Q: A glutamate in an acid-rich strand stands out at this site, on an acylphosphatase from a Gammaproteobacteria bacterium. The binder is an antibody Fv, numbered sequentially along each chain.

The target sequence is: MYCVKGFVSGRVQGVGFRYFVGRHADTHQLHGYARNLADGRVEFLLQGDKVSVQRVLEQIHRGPSYAKVNDVEVEEIEASEIESRFLTF

The starting Fv is: VH: EVQLVESGGGLVQPGGSLRLSCAASGFTFSKDGTHWVRQAPGKGLEWVASISHSGTRTYYADSVKGRFTISADTSKNTAYLQMNSLRAEDTAVYYCARADGLMVGFAFDYWGQGTLVTVSS VL: DIQMTQSPSSLSASVGDRVTITCRASQSIFSSLAWYQQKPGKAPKLLIYSADDLQSGVPSRFSGSRSGTDFTLTISSLQPEDFATYYCQQSRRTPRRTFGQGTKVEIK

Backbone model:
Amino acid sequence: MYCVKGFVSGRVQGVGFRYFVGRHADTHQLHGYARNLADGRVEFLLQGDKVSVQRVLEQIHRGPSYAKVNDVEVEEIEASEIESRFLTF
Amino acid sequence: EVQLVESGGGLVQPGGSLRLSCAASGFTFSKDGTHWVRQAPGKGLEWVASISHSGTRTYYADSVKGRFTISADTSKNTAYLQMNSLRAEDTAVYYCARADGLMVGFAFDYWGQGTLVTVSS
Amino acid sequence: DIQMTQSPSSLSASVGDRVTITCRASQSIFSSLAWYQQKPGKAPKLLIYSADDLQSGVPSRFSGSRSGTDFTLTISSLQPEDFATYYCQQSRRTPRRTFGQGTKVEIK
Repeated sequence: MYCVKGFVSGRVQGVGFRYFVGRHADTHQLHGYARNLADGRVEFLLQGDKVSVQRVLEQIHRGPSYAKVNDVEVEEIEASEIESRFLTF
Repeated sequence: EVQLVESGGGLVQPGGSLRLSCAASGFTFSKDGTHWVRQAPGKGLEWVASISHSGTRTYYADSVKGRFTISADTSKNTAYLQMNSLRAEDTAVYYCARADGLMVGFAFDYWGQGTLVTVSS
Repeated sequence: DIQMTQSPSSLSASVGDRVTITCRASQSIFSSLAWYQQKPGKAPKLLIYSADDLQSGVPSRFSGSRSGTDFTLTISSLQPEDFATYYCQQSRRTPRRTFGQGTKVEIK
């Protein structure tokens, strides 16, 4: 079980970014969340299989069509029990 | 094929300046930025600086902060390391590196050949 | 700031020996550790990522393990091409990285 927390900078709010993350996380059977921060970033958490997490991170670096991803900061954190309903996209 | 090529190394006096280049080619899916890692003669590896893929965020080791500036020209797939106020302890082989984010957990799976910078009177 | 303390700094071994190299992180880095091999005049080569995952094309005699903040690279049966310097590297919070000081594996 592998878990990362991260922050996406750029034009990433109001462009369907959280939905985009949720769709890819669901496709890869990942748990976690994505939420807008007051400073304009999107915070995300992804937990699951290492390969699957990396695939969704790659999509996060790309972003949805209307987004402009300037940077993605990533921190590995301890994996824990996460409610499956936590990803509500 | 995926390739990173450094250039711009050479001999420079203390207090001098030098600009290194890292040209990337063959990357089709990499959204990782470019990272500079140096190795002093007979010593270990030291991370120096990173720039995000977009070129908009930069990060520096404390040992070079304020003296080195990393930049990128995304249209040329090239990153640069401007080194100012060089000191003898900056003498090293400078590698550029990238992490292909797919399968390697942010480890550097691609490295250039390195370019030697010698800071000497 | 996360420091990586690598030991030993050097060792002598014979072909066929089991070799063990360790790294200790100054704080938890979970599985965010890589091992590199470097031969003289060459760039480092990735061996192990995420503490215990073998990079493609790397022989299965190489393995990695983790116990808390202690990480181990093992070469189960040393081969002539394995005489090199080995480095660990943490990547807990990208893009920042910290390397261990290296372990030189020499012919006995």

How does the Fv meet that glutamate?

A: It is target E76, and VL CDR-L1 and CDR-L3 converge on it. VH reaches farther along the strand, to D71 and E73, and onto a neighbouring helix. Every structure and outcome here is a prediction, with no measured affinity behind it.

Q: Is this binder improved by VL S32D/R92T?

A: It appears not; predicted binding worsens. S32 in CDR-L1 hydrogen-bonds to target E76, while R92 in CDR-L3 forms a salt bridge with E75 and bonds to the E76 backbone. The variant has no reliable pose. Adding an acid and removing a base probably suits this acidic patch poorly, though neither mutation can be blamed alone.

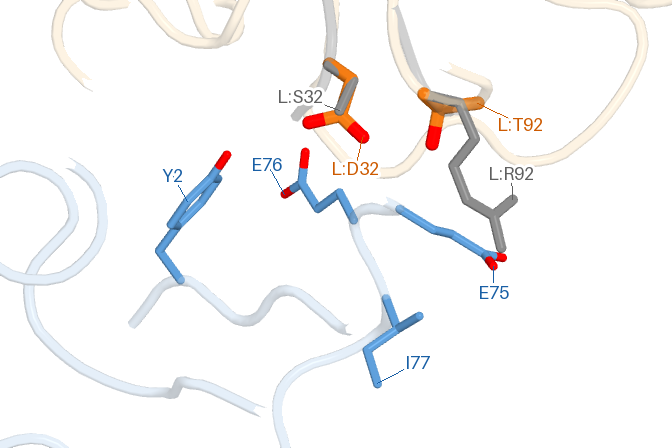
VL S32D/R92T laid onto the parent's pose near target E75 and E76, with old side chains gray, new ones orange and target residues blue. Only one of the repeated predictions is pictured each time, with dashes for its possible hydrogen bonds; the text counts only contacts that most of the models share.

Q: Consider VH Y59G. Does it raise, lower, or preserve binding to the target?

A: It is predicted to lower it. Y59 in CDR-H2 hydrogen-bonds to target D71 and E73. The variant's placement is uncertain, but glycine has no side chain to reach those carboxylates, which may explain the loss.

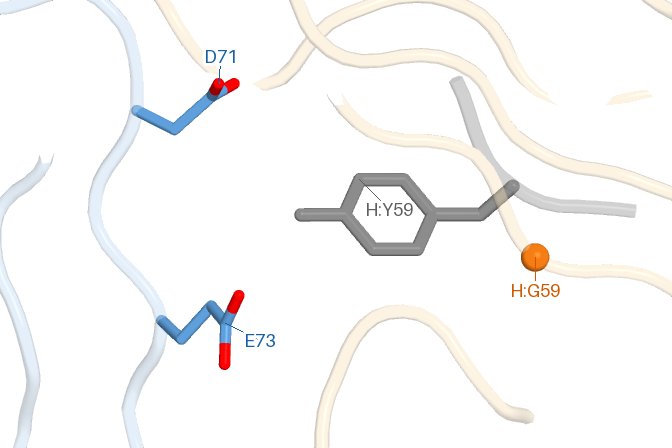
VH Y59G beside target D71 and E73.

Q: Does the VH F106I/VL S32G variant lose affinity for the target?

A: Yes, predicted affinity falls. F106 in CDR-H3 rests against target L57 and V74, a hydrophobic patch between helix and strand. The mutations remove both its broad ring and the serine hydroxyl that bonds to E76. No dependable pose emerges, and either change could be responsible.

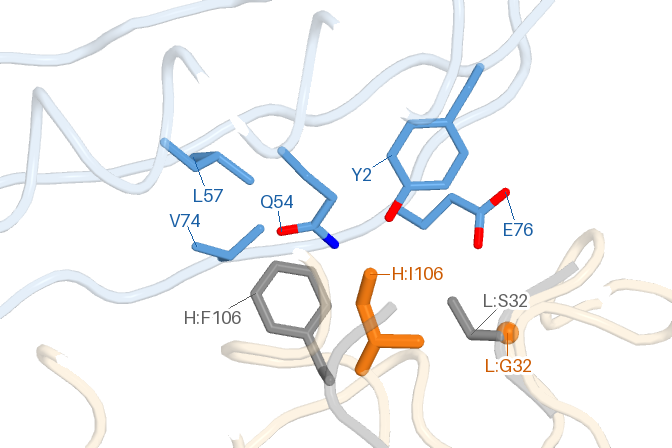
VH F106I/VL S32G laid onto the parent's pose, with target L57, V74 and E76.

Q: Tell me whether VH M103I/VL F30G affects how the binder binds the target.

A: It seems to: modelled binding weakens. M103 in CDR-H3 touches target V51, and F30 in CDR-L1 lies across E76, I77 and E78. The new contacts are unresolved. Glycine presumably leaves that stretch uncovered, but the branched isoleucine may also fit less well than methionine.

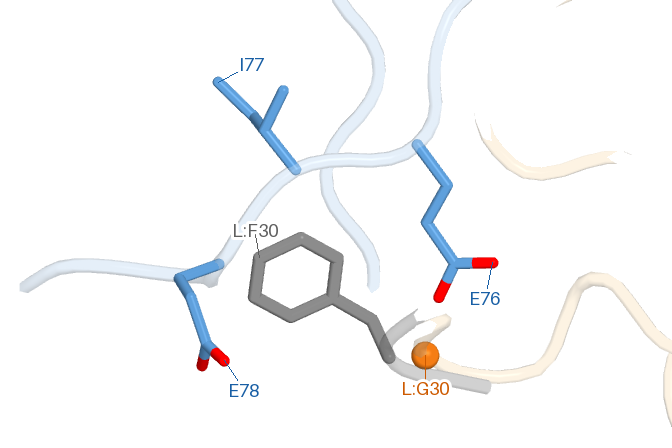
VL F30G beside target E76, I77 and E78.

Q: Is this binder improved by VL S50Q?

A: It appears not; computed binding worsens. S50 in CDR-L2 sits against target K50, which also forms salt bridges with VL D52 and D53. The longer glutamine might crowd that arrangement, although the pose is too uncertain to show it.

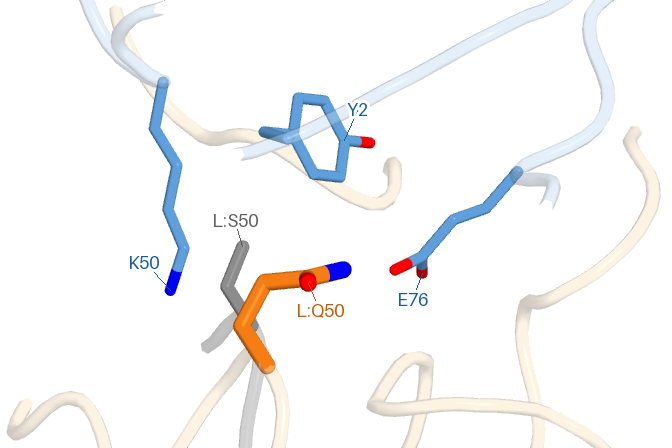
VL S50Q with target Y2, K50 and E76.

Q: Consider VL F30L. Does it raise, lower, or preserve binding?

A: It raises predicted binding, and this variant becomes the parent. Leucine covers target E76, I77 and E78 just as phenylalanine does, so the ring seems unnecessary. In VH, L102 shifts from target E58 to L57, F106 leaves L57, and Y59 loses its bond to D71. These contacts don't clearly explain the gain.

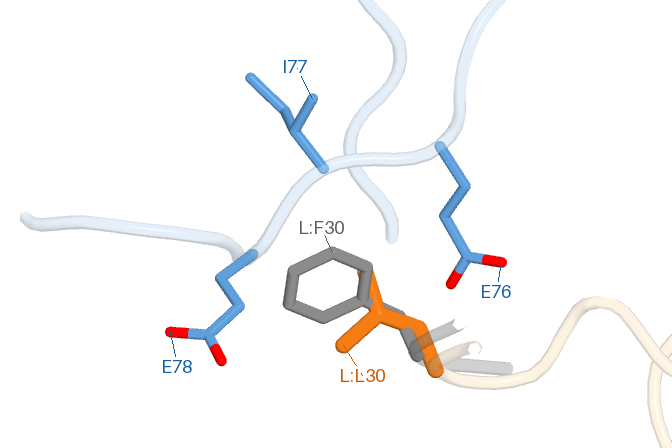
VL F30L against target E76, I77 and E78.

Q: Does the VL S32H variant lose affinity?

A: Yes, predicted affinity drops sharply, and no credible pose remains. The parent's S32 bonds to target E76 through both backbone and side chain, and histidine may be too bulky for that geometry. Since the variants containing aspartate or glycine here also fare worse, a small, neutral hydroxyl looks best suited.

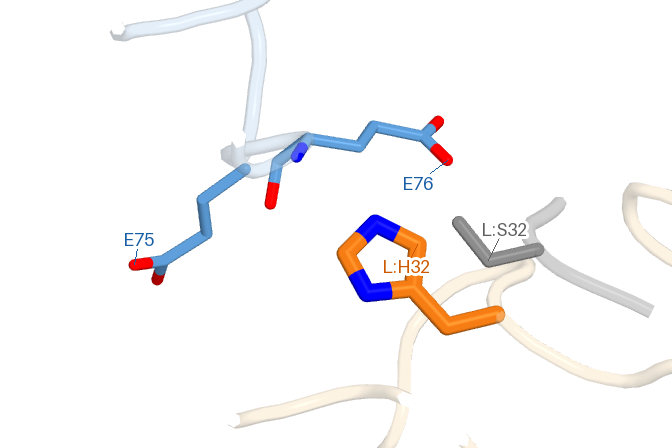
VL S32H near target E75 and E76.

Q: Tell me whether VH T56Y affects binding.

A: It seems to: predicted binding weakens. In this parent, T56 in CDR-H2 hydrogen-bonds to target D71, whereas tyrosine leans on N70 instead. VH Y59 regains its bond to D71 and VL T94 makes a backbone bond with target V74, but these apparently don't make up for losing the short polar contact.

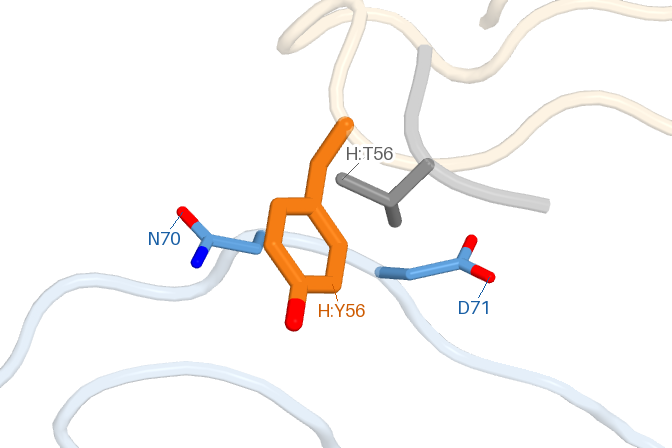
VH T56Y beside target N70 and D71.

Q: Is this binder improved by VL L30G?

A: It appears not; modelled binding is far worse. Leucine's cover over target E76, I77 and E78 is removed, and the Fv can't be placed with confidence. With phenylalanine workable and leucine better, the position seems to need hydrophobic bulk. Glycine may also loosen the loop carrying VL S31 and S32.

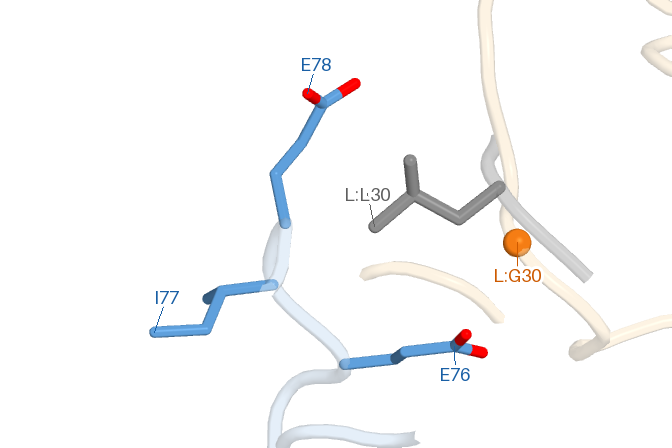
VL L30G with target E76, I77 and E78.

Q: Consider VL S31D. Does it raise, lower, or preserve binding?

A: It lowers predicted binding greatly. Like its neighbour in CDR-L1, S31 hydrogen-bonds to target E76 through backbone and side chain. The variant has no trustworthy pose, but replacing a hydroxyl donor with a carboxylate would be expected to repel the glutamate.

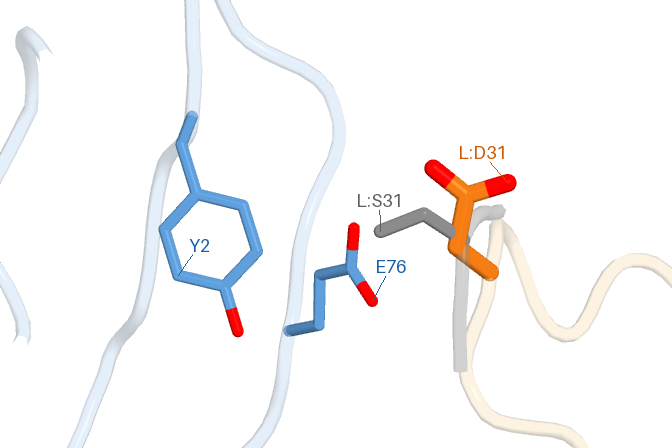
VL S31D near target Y2 and E76.

Q: Does the VH S54R variant lose affinity?

A: Yes, it is predicted to. S54 in CDR-H2 touches target N70 and bonds to D71 through both backbone and hydroxyl. Where the arginine would settle is unclear. Its charge complements aspartate, but it is probably too long to reproduce such close bonds.

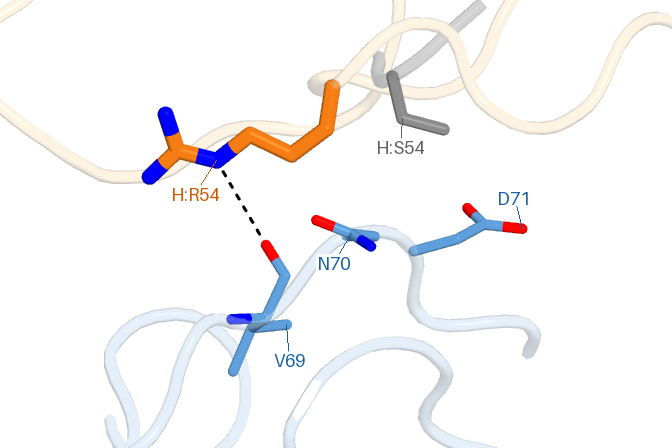
VH S54R beside target V69, N70 and D71.

Q: Tell me whether VH S52K affects binding.

A: It seems to: computed binding weakens, and the pose becomes uncertain. S52, also in CDR-H2, sits against target D71 and hydrogen-bonds to it. As with S54R, the inference is that a close fit around this aspartate matters more than added positive charge.

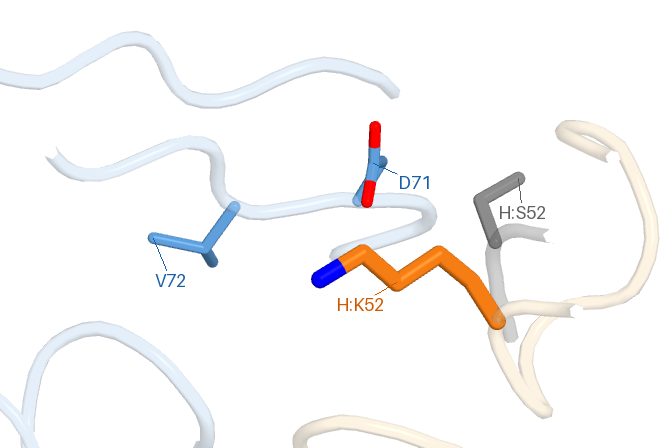
VH S52K near target D71 and V72.

Q: Is this binder improved by VH F29Y?

A: It appears so; predicted binding improves, and the mutation is kept in the parent. F29 in CDR-H1 has no consistent target contact, and tyrosine only grazes H61. However, VH K31 gains contact with target V69 and D71, and VH L102 returns from L57 to E58. The benefit may be indirect, through the way CDR-H1 sits.

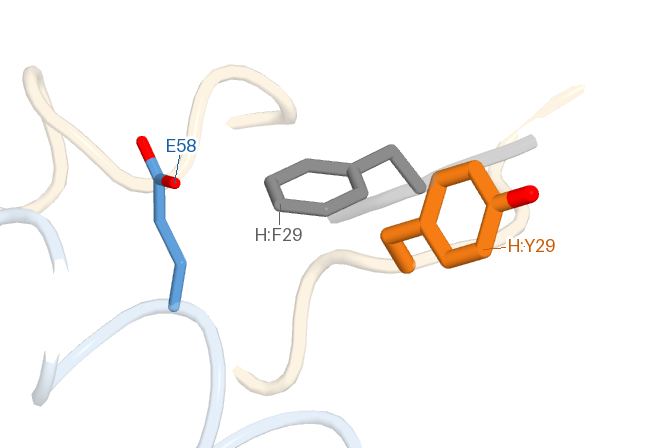
VH F29Y with target E58.

Q: Consider VH T56S/R57K. Does it raise, lower, or preserve binding?

A: It lowers modelled binding by a wide margin. Serine, like threonine in this parent, only brushes target D71. Lysine keeps the CDR-H2 arginine's salt bridge with E73 and also rests against that residue. Elsewhere, VH K31 loses contact with D71, and VL T94 loses its bond to the target V74 backbone. These modest shifts don't readily explain so large a drop, and the two mutations aren't separated.

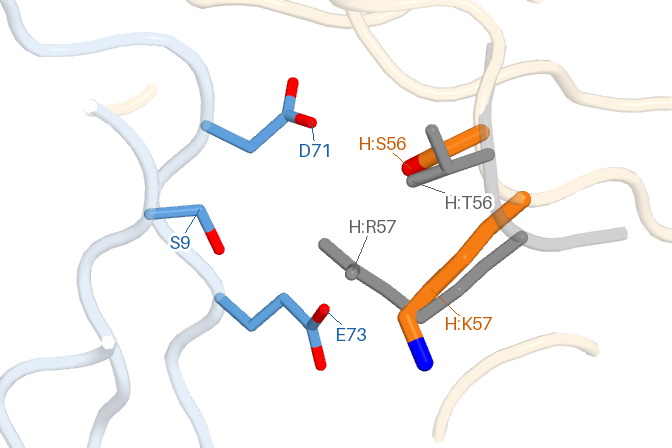
VH T56S/R57K near target D71 and E73.

Q: Does the VH K31N variant lose affinity?

A: Yes, some predicted affinity is lost. K31 in CDR-H1 lies along target H61, V69, D71 and V72, spanning helix and strand. Asparagine still touches H61 and bonds to its backbone, but gives up the strand contacts, probably because it is too short.

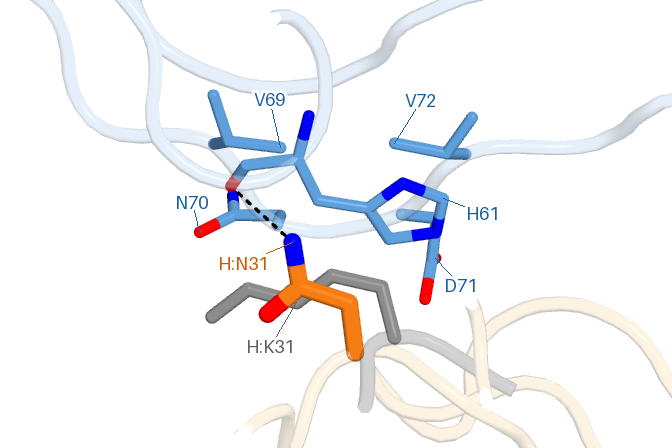
VH K31N with target H61, V69, D71 and V72.

Q: Tell me whether VH L102G/V104T affects binding.

A: It seems to: predicted binding improves greatly, making this variant the parent. L102 in CDR-H3 presses on target E58 and H61, while glycine just skims Q54 and L57. Position 104 makes no lasting contact as either valine or threonine. VH M103 now reaches target E58, and VH F106 reaches E76. Removing the leucine may let the loop settle against the helix, but the credit belongs to the pair.

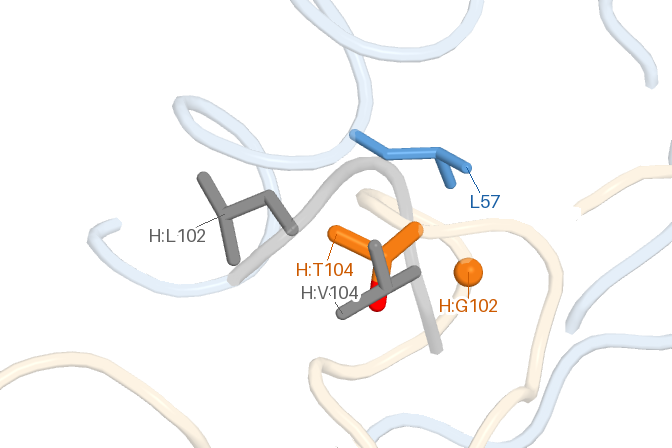
VH L102G/V104T near target L57, with the old binder laid onto the new pose.

Q: Is this new parent improved by VH K31N?

A: It appears not; predicted binding worsens markedly. Here K31 lies along target V69, N70, D71 and V72, and its backbone bonds to H61 and to the V72 backbone. Asparagine keeps only a faint touch on H61. VH R57 gains contact with target E73, but VH F106 loses E76. The mutation probably costs more now because the lysine is doing more.

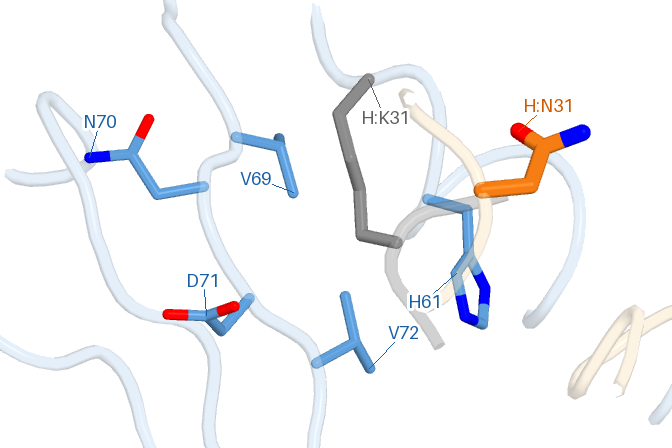
VH K31N beside target H61 and the stretch from V69 to V72.

Q: Consider VH K31N/M103L. Does it raise, lower, or preserve binding?

A: It lowers computed binding substantially. Asparagine hydrogen-bonds to target H61 but again lacks the strand contacts. M103 lies on target L57, E58 and H61, whereas leucine sits on Q54 and E58. VH R57 again gains contact with E73. K31N alone causes a large loss, so leucine evidently doesn't rescue it, and its own effect is unclear.

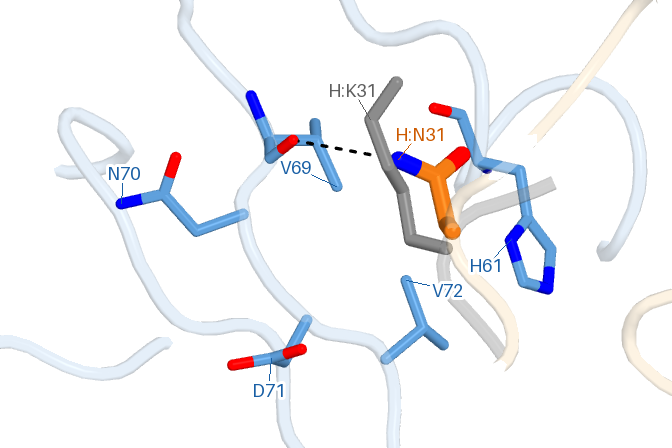
VH K31N near target H61, V69, N70, D71 and V72.

Q: Which design comes out best overall?

A: The one carrying VL F30L and VH F29Y/L102G/V104T. It has a confidently modelled interface and is predicted to bind far better than the starting Fv.

Its sequence is: VH: EVQLVESGGGLVQPGGSLRLSCAASGFTYSKDGTHWVRQAPGKGLEWVASISHSGTRTYYADSVKGRFTISADTSKNTAYLQMNSLRAEDTAVYYCARADGGMTGFAFDYWGQGTLVTVSS VL: DIQMTQSPSSLSASVGDRVTITCRASQSILSSLAWYQQKPGKAPKLLIYSADDLQSGVPSRFSGSRSGTDFTLTISSLQPEDFATYYCQQSRRTPRRTFGQGTKVEIK

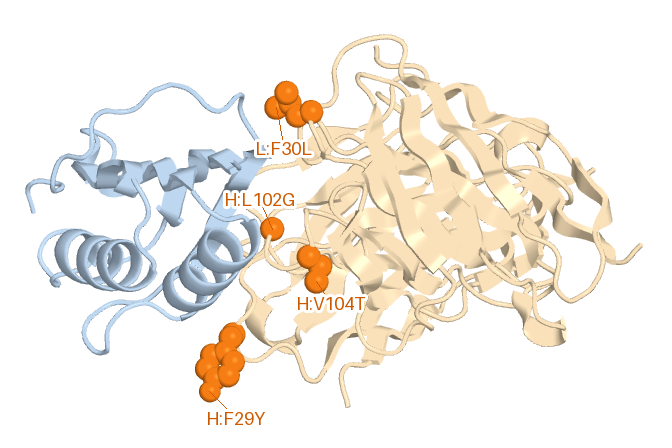
The whole final complex, with the target pale blue, the binder pale orange and side chains that differ from the start as orange spheres.

Q: What does this target want from a binder?

A: The predictions favor small, neutral hydrogen-bond donors around its acidic strand: VL S31 and S32 at target E76, and VH S52 and S54 near D71. Longer side chains serve target E73, with a hydrogen bond from VH Y59 and a salt bridge from VH R57, although that arginine also lies near the like-charged target R41. VL R92 and T94 bond to the strand's backbone. At target K50, the model pairs a small VL S50 with the acidic D52 and D53.

For packing, the predictions favor leucine at VL 30 over target E76 to E78, and the long VH K31 between target H61 and the strand. Tyrosine is preferred at VH 29, where it ends up against target R62. In CDR-H3, the favored combination is G102 with T104, alongside M103 on the helix and F106 across target V74 to E76.

The changes to avoid, by these predictions, are acids facing E76, bulky replacements for the close-fitting serines or VH T56 even when the charge looks complementary, glycine at VL 30 or VH 59, and asparagine at VH 31. Even the conservative-looking VH T56S/R57K pair is disfavored.